# A nanobody against a helical face of dystrophin

A glycine sat in the middle of this site, leaving an opening on a helix where a side chain would normally stand. Aspartates lay to one side of it, and a leucine and an alanine to the other. The target was dystrophin from a Spiruromorpha nematode, and the binder was a nanobody.

Target sequence: MNAQEEWEKLFTQLAENLFWAEAQSKALLEEQPVGGSLARVQEQTSFVQKLEHEMKLRQRDVDECVTSAHSYLMQHDLRPRTRSISVLLPDKENDDENAELRRVGIQIKSDSDRLIQEWNKLREQLNAWAYIIHDANAKMEKLASAIAECQLVLSNMEERMEQLRPIEELRLEELTVAVDESEQLKEYLARTRIYVDDANDWSGQLLASDVELASEPSAQLKSINDRCVVIL

Starting nanobody: QVQLVESGGGLVQAGGSLRLSCGASGTISDESIVGWYRQASGKQRELVASISKRGTIDYADSVKGRFTISRDNAKNTVYLQMNSLKPEDTAVYYCKAIERGYSDWDEYWGQGTQVTVSS

Predicted starting complex, target first:
């Protein structure tokens, strides 16, 4: 393999990794804002987990690419000099070839440095976004669970309230059972308030984290709160 | 209508401490969620800490173990104790209250207080 074929292979490897990193950084920025529904946040969580995995798989290739760039520069003595050089006696027979090798070395160094910078930038962006989306996902799961519990408890409570009869309509033999059912109803009412308060609290915590609920979970919460006012 | 006023900001050396206060001109309900947020120059505003009506406390990962949020309902005030301050903590700090009110969710922001941590 001649020197030109060696350069072209290394440029291709650097360019491929750089393009991938830049594409992922752009895609990551386009994930904002945090979704307002469990389904959307789960999609965003999956995106984060997939990118974390892909970065782990590609890490070795990136490290080898950067190492190969450094080794090439060292092997061919193409590193940038750190100071102005007094006139060295030029090698007369290969001045044009040496100038091209220096241009190639400058480009390899530039592409390698840019790859390192973009890779580190992507890791930092991903870690920051991952923290935000995992926190939102945990809260959204709690909200969804609380809403489901509220809907079940409210429906059961509404059915029981429809079956209540005034004491003056009860026969004597029915009175002991009716008193017991009334006491159980009071416990259900207390539990209903607890579940509704829990759902509202998770909604508030999401809002505190700058997560704006989508229309469906917002409507579910409004319905739950409206139904709770009627029961109480 | 609630107006929130932050206080306690200032200039401090790295490793130092500050205590921010968020007072209200009206009553902040015991059932409100109150949060401290910060915005560094050129960055998005981020949640630092919050305290819910049920007493649930949430901290940003970057401040865990160094910052403590608390509320004093008798004084209608929420505090943010900031210890072991770093230059990265330099930002404008805002207080926000979230209440269930006449609309489903009412949000009230303070004006902000500057915190500057010198190296």
């Amino acid at each position: 393999m001649n020197a030109q074929e060696e350069w072209e292979k290394l440029f291709t490897q650097l360019a491929e990794n750089l393009f991938w990193a830049e594409a992922q950084s752009k895609a990551l920025l386009e994930e904002q804002p945090v979704g307002g529904s469990l389904a959307r946040v789960q999609e965003q969580t999956s995106f984060v987990q997939k990118l974390e995995h892909e970065m782990k798989l590609r890490q070795r290739d990136v490290d080898e690419c950067v190492t190969s760039a450094h080794s090439y520069l060292m092997q061919h003595d193409l590193r940038p000099r750190t100071r102005s050089i007094s006139v060295l006696l030029p090698d007369k027979e290969n001045d044009d070839e040496n100038a091209e090798l220096r241009r190639v070395g400058i480009q390899i160094k530039s592409d390698s440095d840019r790859l390192i910078q973009e890779w580190n930038k992507l890791r930092e962006q991903l870690n920051a976004w991952a923290y935000i989306i995992h926190d939102a996902n945990a809260k959204m799961e709690k909200l969804a669970s609380a809403i489901a519990e509220c809907q079940l408890v409210l429906s059961n409570m509404e059915e029981r309230m429809e079956q209540l009869r005034p004491i003056e309509e009860l026969r004597l033999e029915e009175l002991t059972v009716a008193v017991d059912e009334s006491e159980q109803l009071k416990e259900y009412l207390a539990r209903t308030r607890i579940y509704v308060d829990d759902a509202n609290d998770w909604s508030g915590q999401l809002l505190a984290s700058d997560v704006e609920l989508a229309s469906e979970p917002s409507a579910q919460l409004k319905s739950i709160n409206d139904r709770c006012v009627v029961i109480l | 209508q609630v107006q929130l006023v932050e206080s306690g900001g200032g200039l401090v050396q790295a490793g130092g401490s500050l205590r921010l206060s968020c007072g209200a001109s009206g009553t902040i309900s015991d059932e409100s969620i109150v949060g401290w947020y910060r915005q560094a120059s050129g960055k998005q505003r981020e949640l630092v800490a919050s305290i819910s009506k049920r007493g649930t406390i949430d901290y940003a990962d970057s401040v865990k173990g160094r910052f403590t949020i608390s509320r004093d309902n008798a004084k209608n005030t929420v505090y943010l104790q900031m210890n072991s301050l770093k230059p990265e903590d330099t930002a404008v700090y805002y207080c926000k209250a979230i209440e269930r009110g006449y609309s489903d969710w009412d949000e009230y922001w303070g004006q902000g207080t500057q915190v500057t941590v010198s190296s």

Every structure and binding change here came from computation, and none was observed in an experiment. Numbering runs sequentially along each chain, without an antibody scheme. The nanobody ends at 119, so every higher number belongs to the target.

## CDR3 at the glycine

Carrying Ile98→Met, the first candidate was predicted to attach more firmly. Ile98 in CDR3 had rested against the target's Leu207 and Ala208. Methionine kept both and also reached Gly204, so its longer, flexible chain plausibly covered that opening better. The binder's Arg54 gained a salt bridge to Asp198, and Arg100 a hydrogen bond to Asn200. This became the working design.

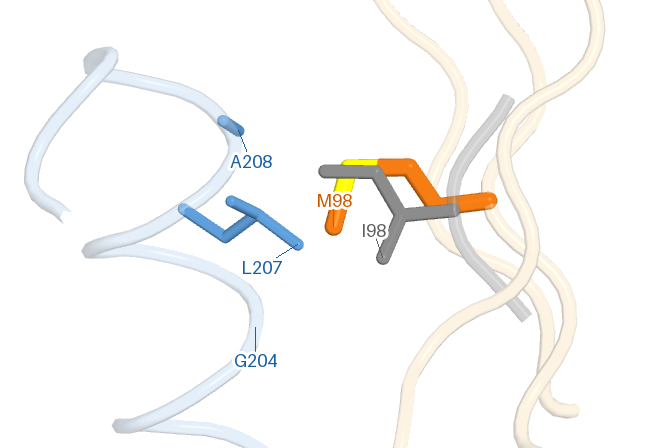
Ile98→Met beside Gly204, Leu207 and Ala208, with the old side chain gray, the new one orange and target residues blue. Dashes in these pictures mark polar contacts in a single prediction; a bond that most other predictions lack is treated as absent in the text.

## CDR2 and the charged residues

Applied to the working design, Ser52→Gly/Asp58→Asn/Ser103→Thr was computed to disfavor binding. Position 52 in CDR2 only grazed the target either way. Asn58 traded a salt bridge to Lys139 for plain contact and a hydrogen bond to Ser209, while Thr103 in CDR3 lost touch with Lys222. Hydrogen bonds from Arg100 and Tyr102 also vanished, leaving several possible culprits.

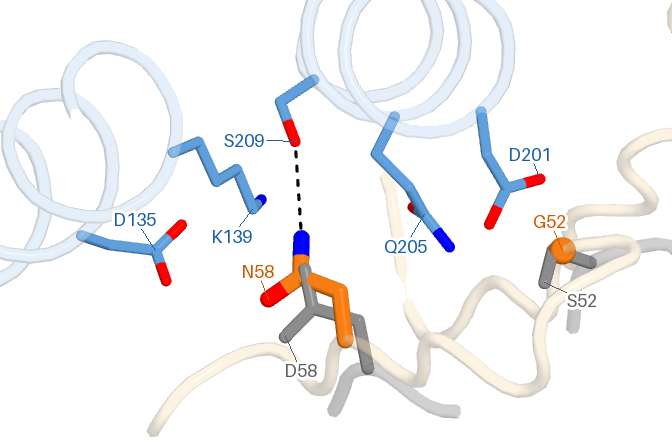
Asp58→Asn and Ser52→Gly with the target's Asp135, Lys139, Asp201, Gln205 and Ser209.

With Arg54→His, the binder was expected to bind about as well as the working design, which stayed in place. Histidine kept contact with Asp201 but gave up the salt bridge to Asp198, suggesting that this charge pair contributed little.

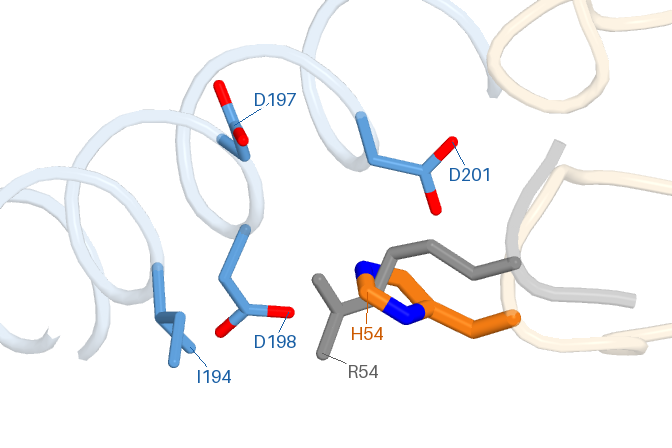
Arg54→His near the target's Asp197, Asp198 and Asp201.

Lys53→Pro left predicted binding essentially unchanged and was not kept. The lysine had made no lasting contact, and proline merely brushed Asp201. Next door, Arg54 switched its salt bridge from Asp198 to Asp197, apparently an even exchange.

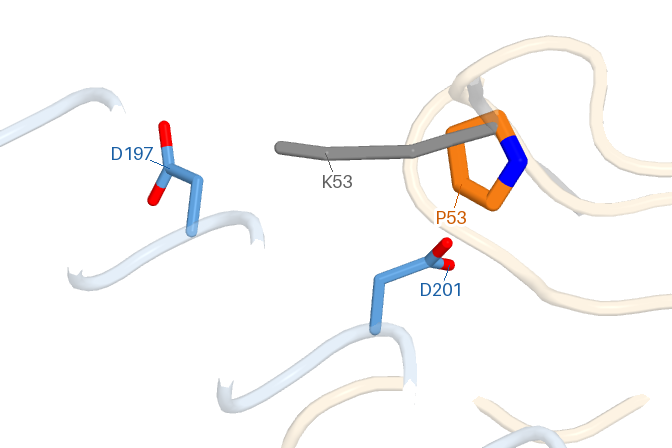
Lys53→Pro beside the target's Asp197 and Asp201.

Carrying Arg54→His/Thr56→Arg/Glu107→Gln, the binder was predicted to hold the target more firmly. Thr56 had leaned on Gln205; arginine added contact with Trp202 and salt bridges to Asp198 and Asp201, a natural match for this acidic patch. His54 lay against Asp197 and Asp201, Gln107 in CDR3 settled onto Leu207, and Ser52 gained a hydrogen bond to Asp201. Arg56 was a tempting explanation, but this candidate did not isolate it. All three substitutions entered the working design.

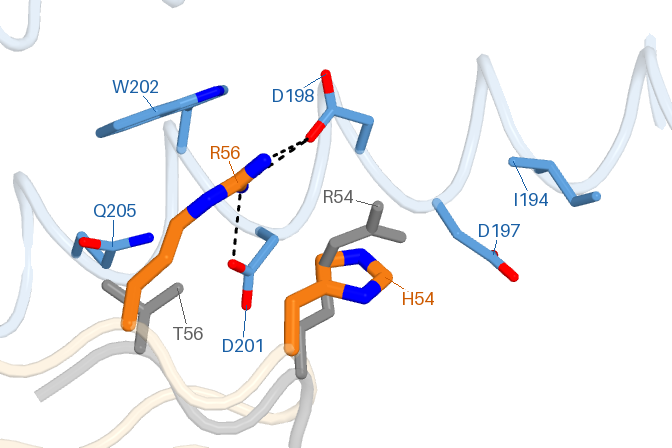
Arg54→His and Thr56→Arg among the target's Asp197, Asp198, Asp201, Trp202 and Gln205.

## Along CDR3

Applied to this new working design, Ser103→Ala was neutral in the prediction and was left behind. Neither side chain held a contact with the target, so the hydroxyl seemed to have little to do.

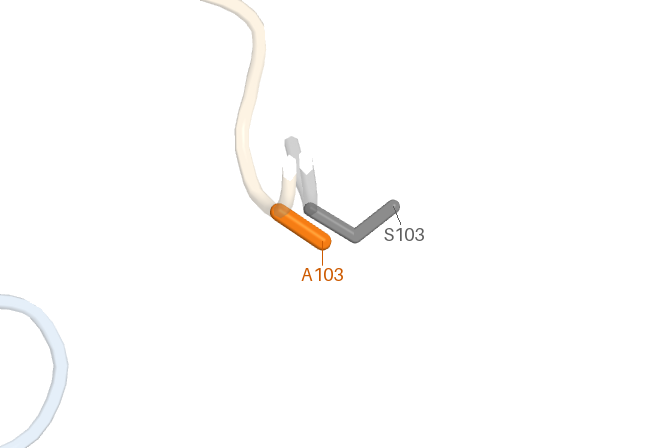
Ser103→Ala, with no target residue near enough to draw.

With Lys96→Trp, the binder was expected to bind far worse than the working design. Lys96, at the base of CDR3, had only skimmed Leu207 and Ala208. The variant could not be placed reliably on the target, so its contacts offered no explanation, and crowding by the large ring remained a guess.

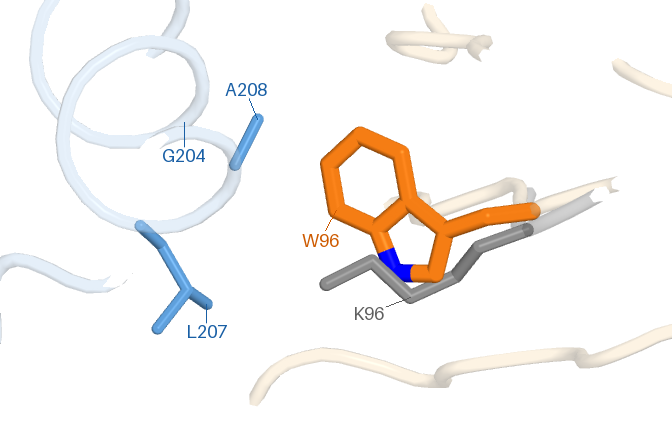
Lys96→Trp laid onto the earlier design's pose, near the target's Gly204, Leu207 and Ala208.

Ser52→Thr/Met98→Leu/Gln107→Lys weakened predicted binding. Thr52 still touched Asp201 but lost serine's hydrogen bond, while Lys107 stayed on Leu207. Leu98, branched like the original isoleucine, fell short of Gly204, and Trp105 lost its hydrogen bond to Ser203. That fitted the idea that reach mattered at 98, without proving it.

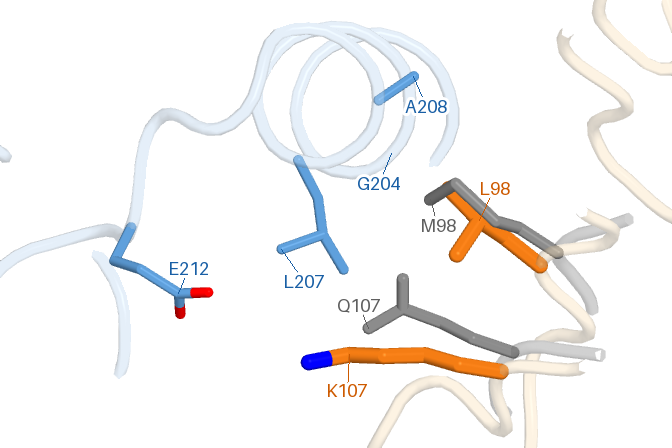
Met98→Leu and Gln107→Lys with the target's Gly204, Leu207, Ala208 and Glu212.

## Across the loops

Carrying His54→Phe/Arg56→Ser/Arg100→Met, the binder was predicted to attach about as firmly, and the working design stood. Phe54 took over histidine's contacts with Asp197 and Asp201, and Met100 replaced arginine against Asn200. Ser56 lost both salt bridges and hardly reached Trp202 or Gln205. Either those bridges mattered less than they appeared to, or the other substitutions compensated.

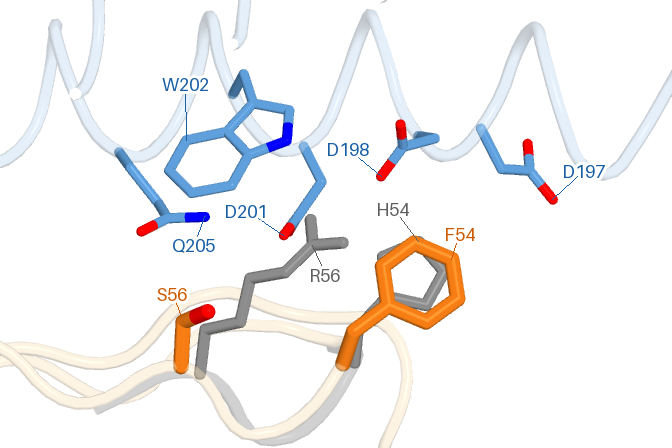
His54→Phe and Arg56→Ser facing the target's Asp197, Asp198, Asp201, Trp202 and Gln205.

Applied to the working design, Lys96→Val was computed to disfavor binding strongly. Valine lost the faint contacts with Leu207 and Ala208, hardly enough to explain so large a drop. Since small and large replacements had both fared badly, the lysine may have supported the shape of CDR3 or supplied a useful charge.

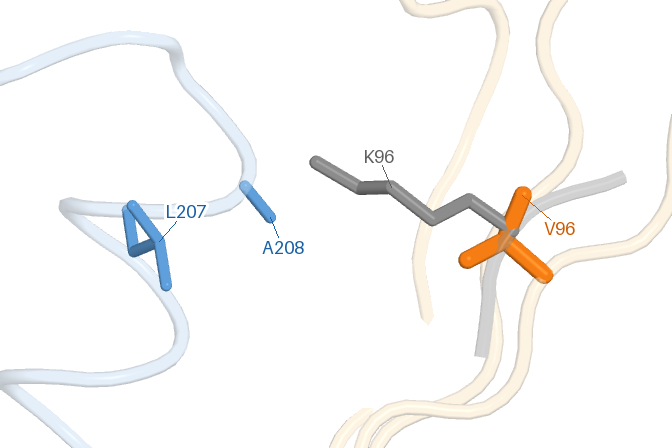
Lys96→Val near the target's Leu207 and Ala208.

With Ile33→Thr/Asp58→Glu/Tyr59→Pro, the binder was expected to bind worse than the working design. Thr33 in CDR1 stayed against Gly204. Glu58 kept its charge but lost the salt bridge, lying instead along Lys139, Trp202 and Gln205. Proline, which has no backbone amide hydrogen, dropped Tyr59's backbone hydrogen bond to Tyr131. Arg56 also let go of its bridge to Asp201, and Met98 of Gly204, so blame could not be assigned.

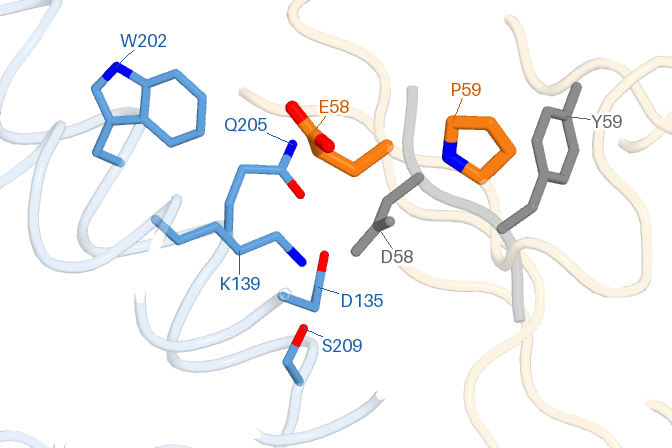
Asp58→Glu and Tyr59→Pro with the target's Asp135, Lys139, Trp202, Gln205 and Ser209.

## The acidic patch and its neighbors

Arg56→Lys weakened predicted binding. Lysine bridged to Asp198 and gained a backbone hydrogen bond to Gln205, but could not span both aspartates as arginine's broad tip had. A salt bridge that Lys53 had been making to Asp197 went too, as did Tyr59's bond to Tyr131. Because serine had been tolerated at 56 in other company, this wider rearrangement may have mattered more than the missing bridge to Asp201.

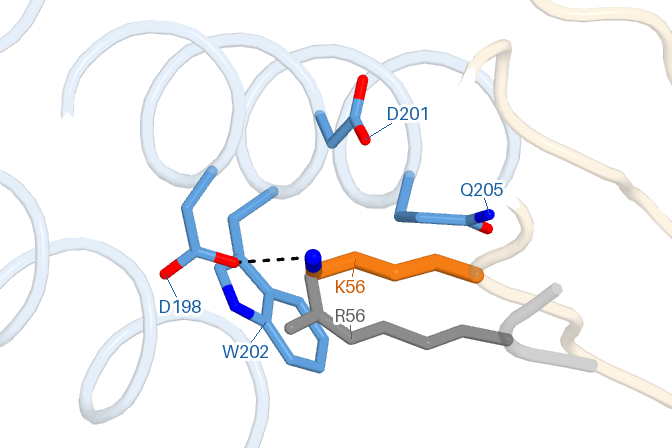
Arg56→Lys with the target's Asp198, Asp201, Trp202 and Gln205.

Carrying His54→Asn/Met98→Asn/Arg100→Thr, the binder was predicted to attach far less firmly. Asn54 made a backbone hydrogen bond to Asp201 but left Asp197. Asn98 kept only Leu207, Thr100 scarcely reached Asn200, and Trp105 lost its hydrogen bond to Ser203. A short polar side chain at 98 seemed ill suited to that nonpolar surface, although all three positions had shrunk together.

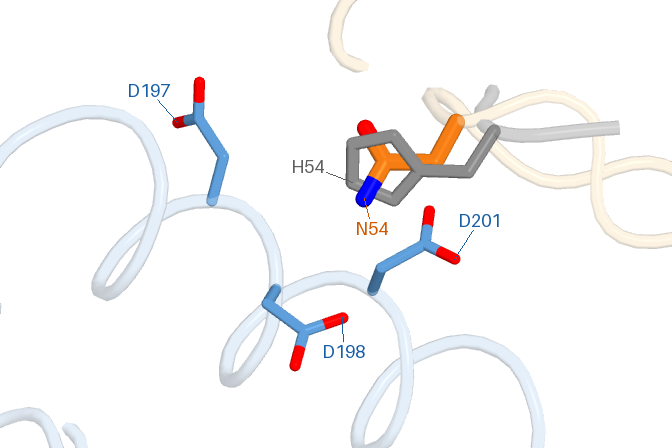
His54→Asn beside the target's Asp197, Asp198 and Asp201.

Applied to the working design, His54→Lys/Arg56→Lys/Trp105→Gln was computed to disfavor binding heavily. No trustworthy pose emerged, so the new contacts were unknown. Trp105 in CDR3 had covered Gly204 and Leu207 while hydrogen bonding to Ser203. Losing that broad ring was a plausible cause, but Lys56 had already carried a cost alone.

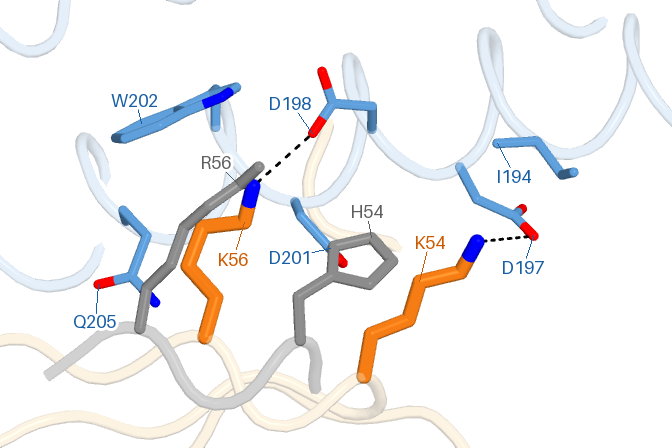
Arg56→Lys and His54→Lys near the target's Asp197, Asp198, Asp201, Trp202 and Gln205.

## The two flanks of the site

With Lys53→Tyr/Asp58→Asn/Trp105→His, the binder was expected to bind worse than the working design. Tyr53 gave up the salt bridge to Asp197, Asn58 gave up the one to Lys139, and the smaller ring of His105 found no stable contact. The whole pose moved, so these losses could not be weighed separately.

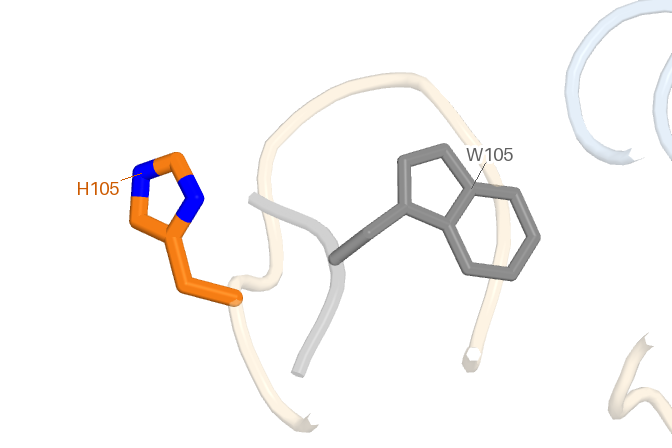
Trp105→His with the old binder laid onto the new pose, and no target residue close enough to draw.

Asp58→Val weakened predicted binding. Aspartate had paired with Lys139 despite sitting near the like-charged Asp135, whereas valine only grazed Lys139 and Gln205. Tyr59's bond to Tyr131 also disappeared. Every replacement at 58 had broken the salt bridge, and this lone substitution suggested that the pairing outweighed the nearby repulsion.

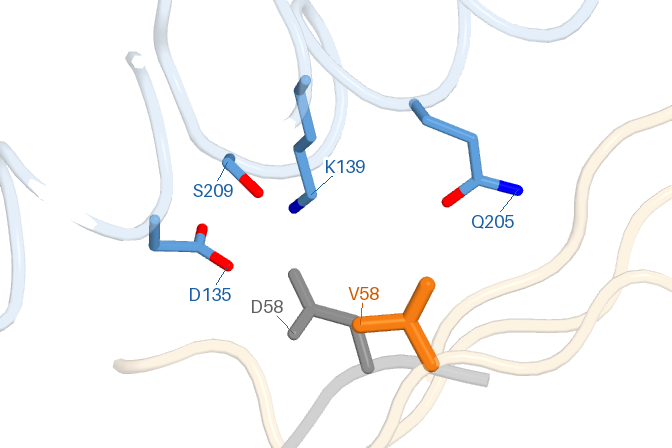
Asp58→Val with the target's Asp135, Lys139, Gln205 and Ser209.

## What the site asked for

The best design carried Arg54→His/Thr56→Arg/Ile98→Met/Glu107→Gln. It was predicted to bind far better than the starting nanobody, with a confidently modelled interface.

Final sequence: QVQLVESGGGLVQAGGSLRLSCGASGTISDESIVGWYRQASGKQRELVASISKHGRIDYADSVKGRFTISRDNAKNTVYLQMNSLKPEDTAVYYCKAMERGYSDWDQYWGQGTQVTVSS

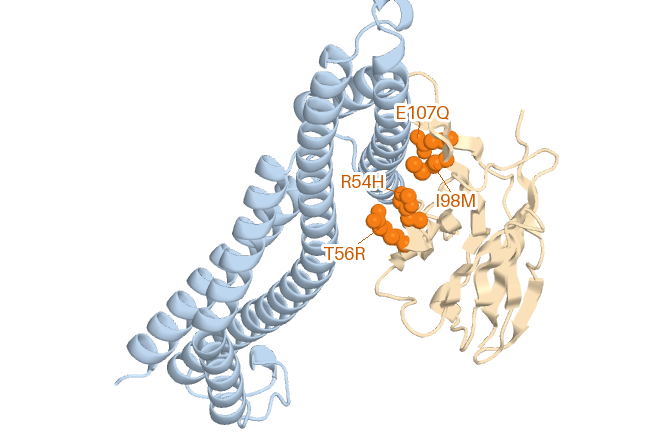
The final complex, with the target pale blue, the binder pale orange and the side chains changed from the start as orange spheres.

The predictions favored nonpolar cover over the target's Gly204, Leu207 and Ala208, supplied by a long, flexible Met98 and a broad Trp105, with Ile33 and Gln107 alongside. At the acidic patch, they favored arginine over lysine at 56, near a hydrogen-bonding Ser52, though serine at 56 passed in one combination. On the far flank, they favored the short, acidic Asp58 facing Lys139, next to Tyr59's backbone bond to Tyr131.

Position 54 accepted arginine, histidine or, in combination, phenylalanine, and 103 was indifferent to losing its hydroxyl. The clearest things to avoid were replacing Lys96, despite its faint contacts, and stripping the charge from 58. Evidence from combined substitutions also argued against proline at 59 and against smaller, more polar side chains at 98 and 105.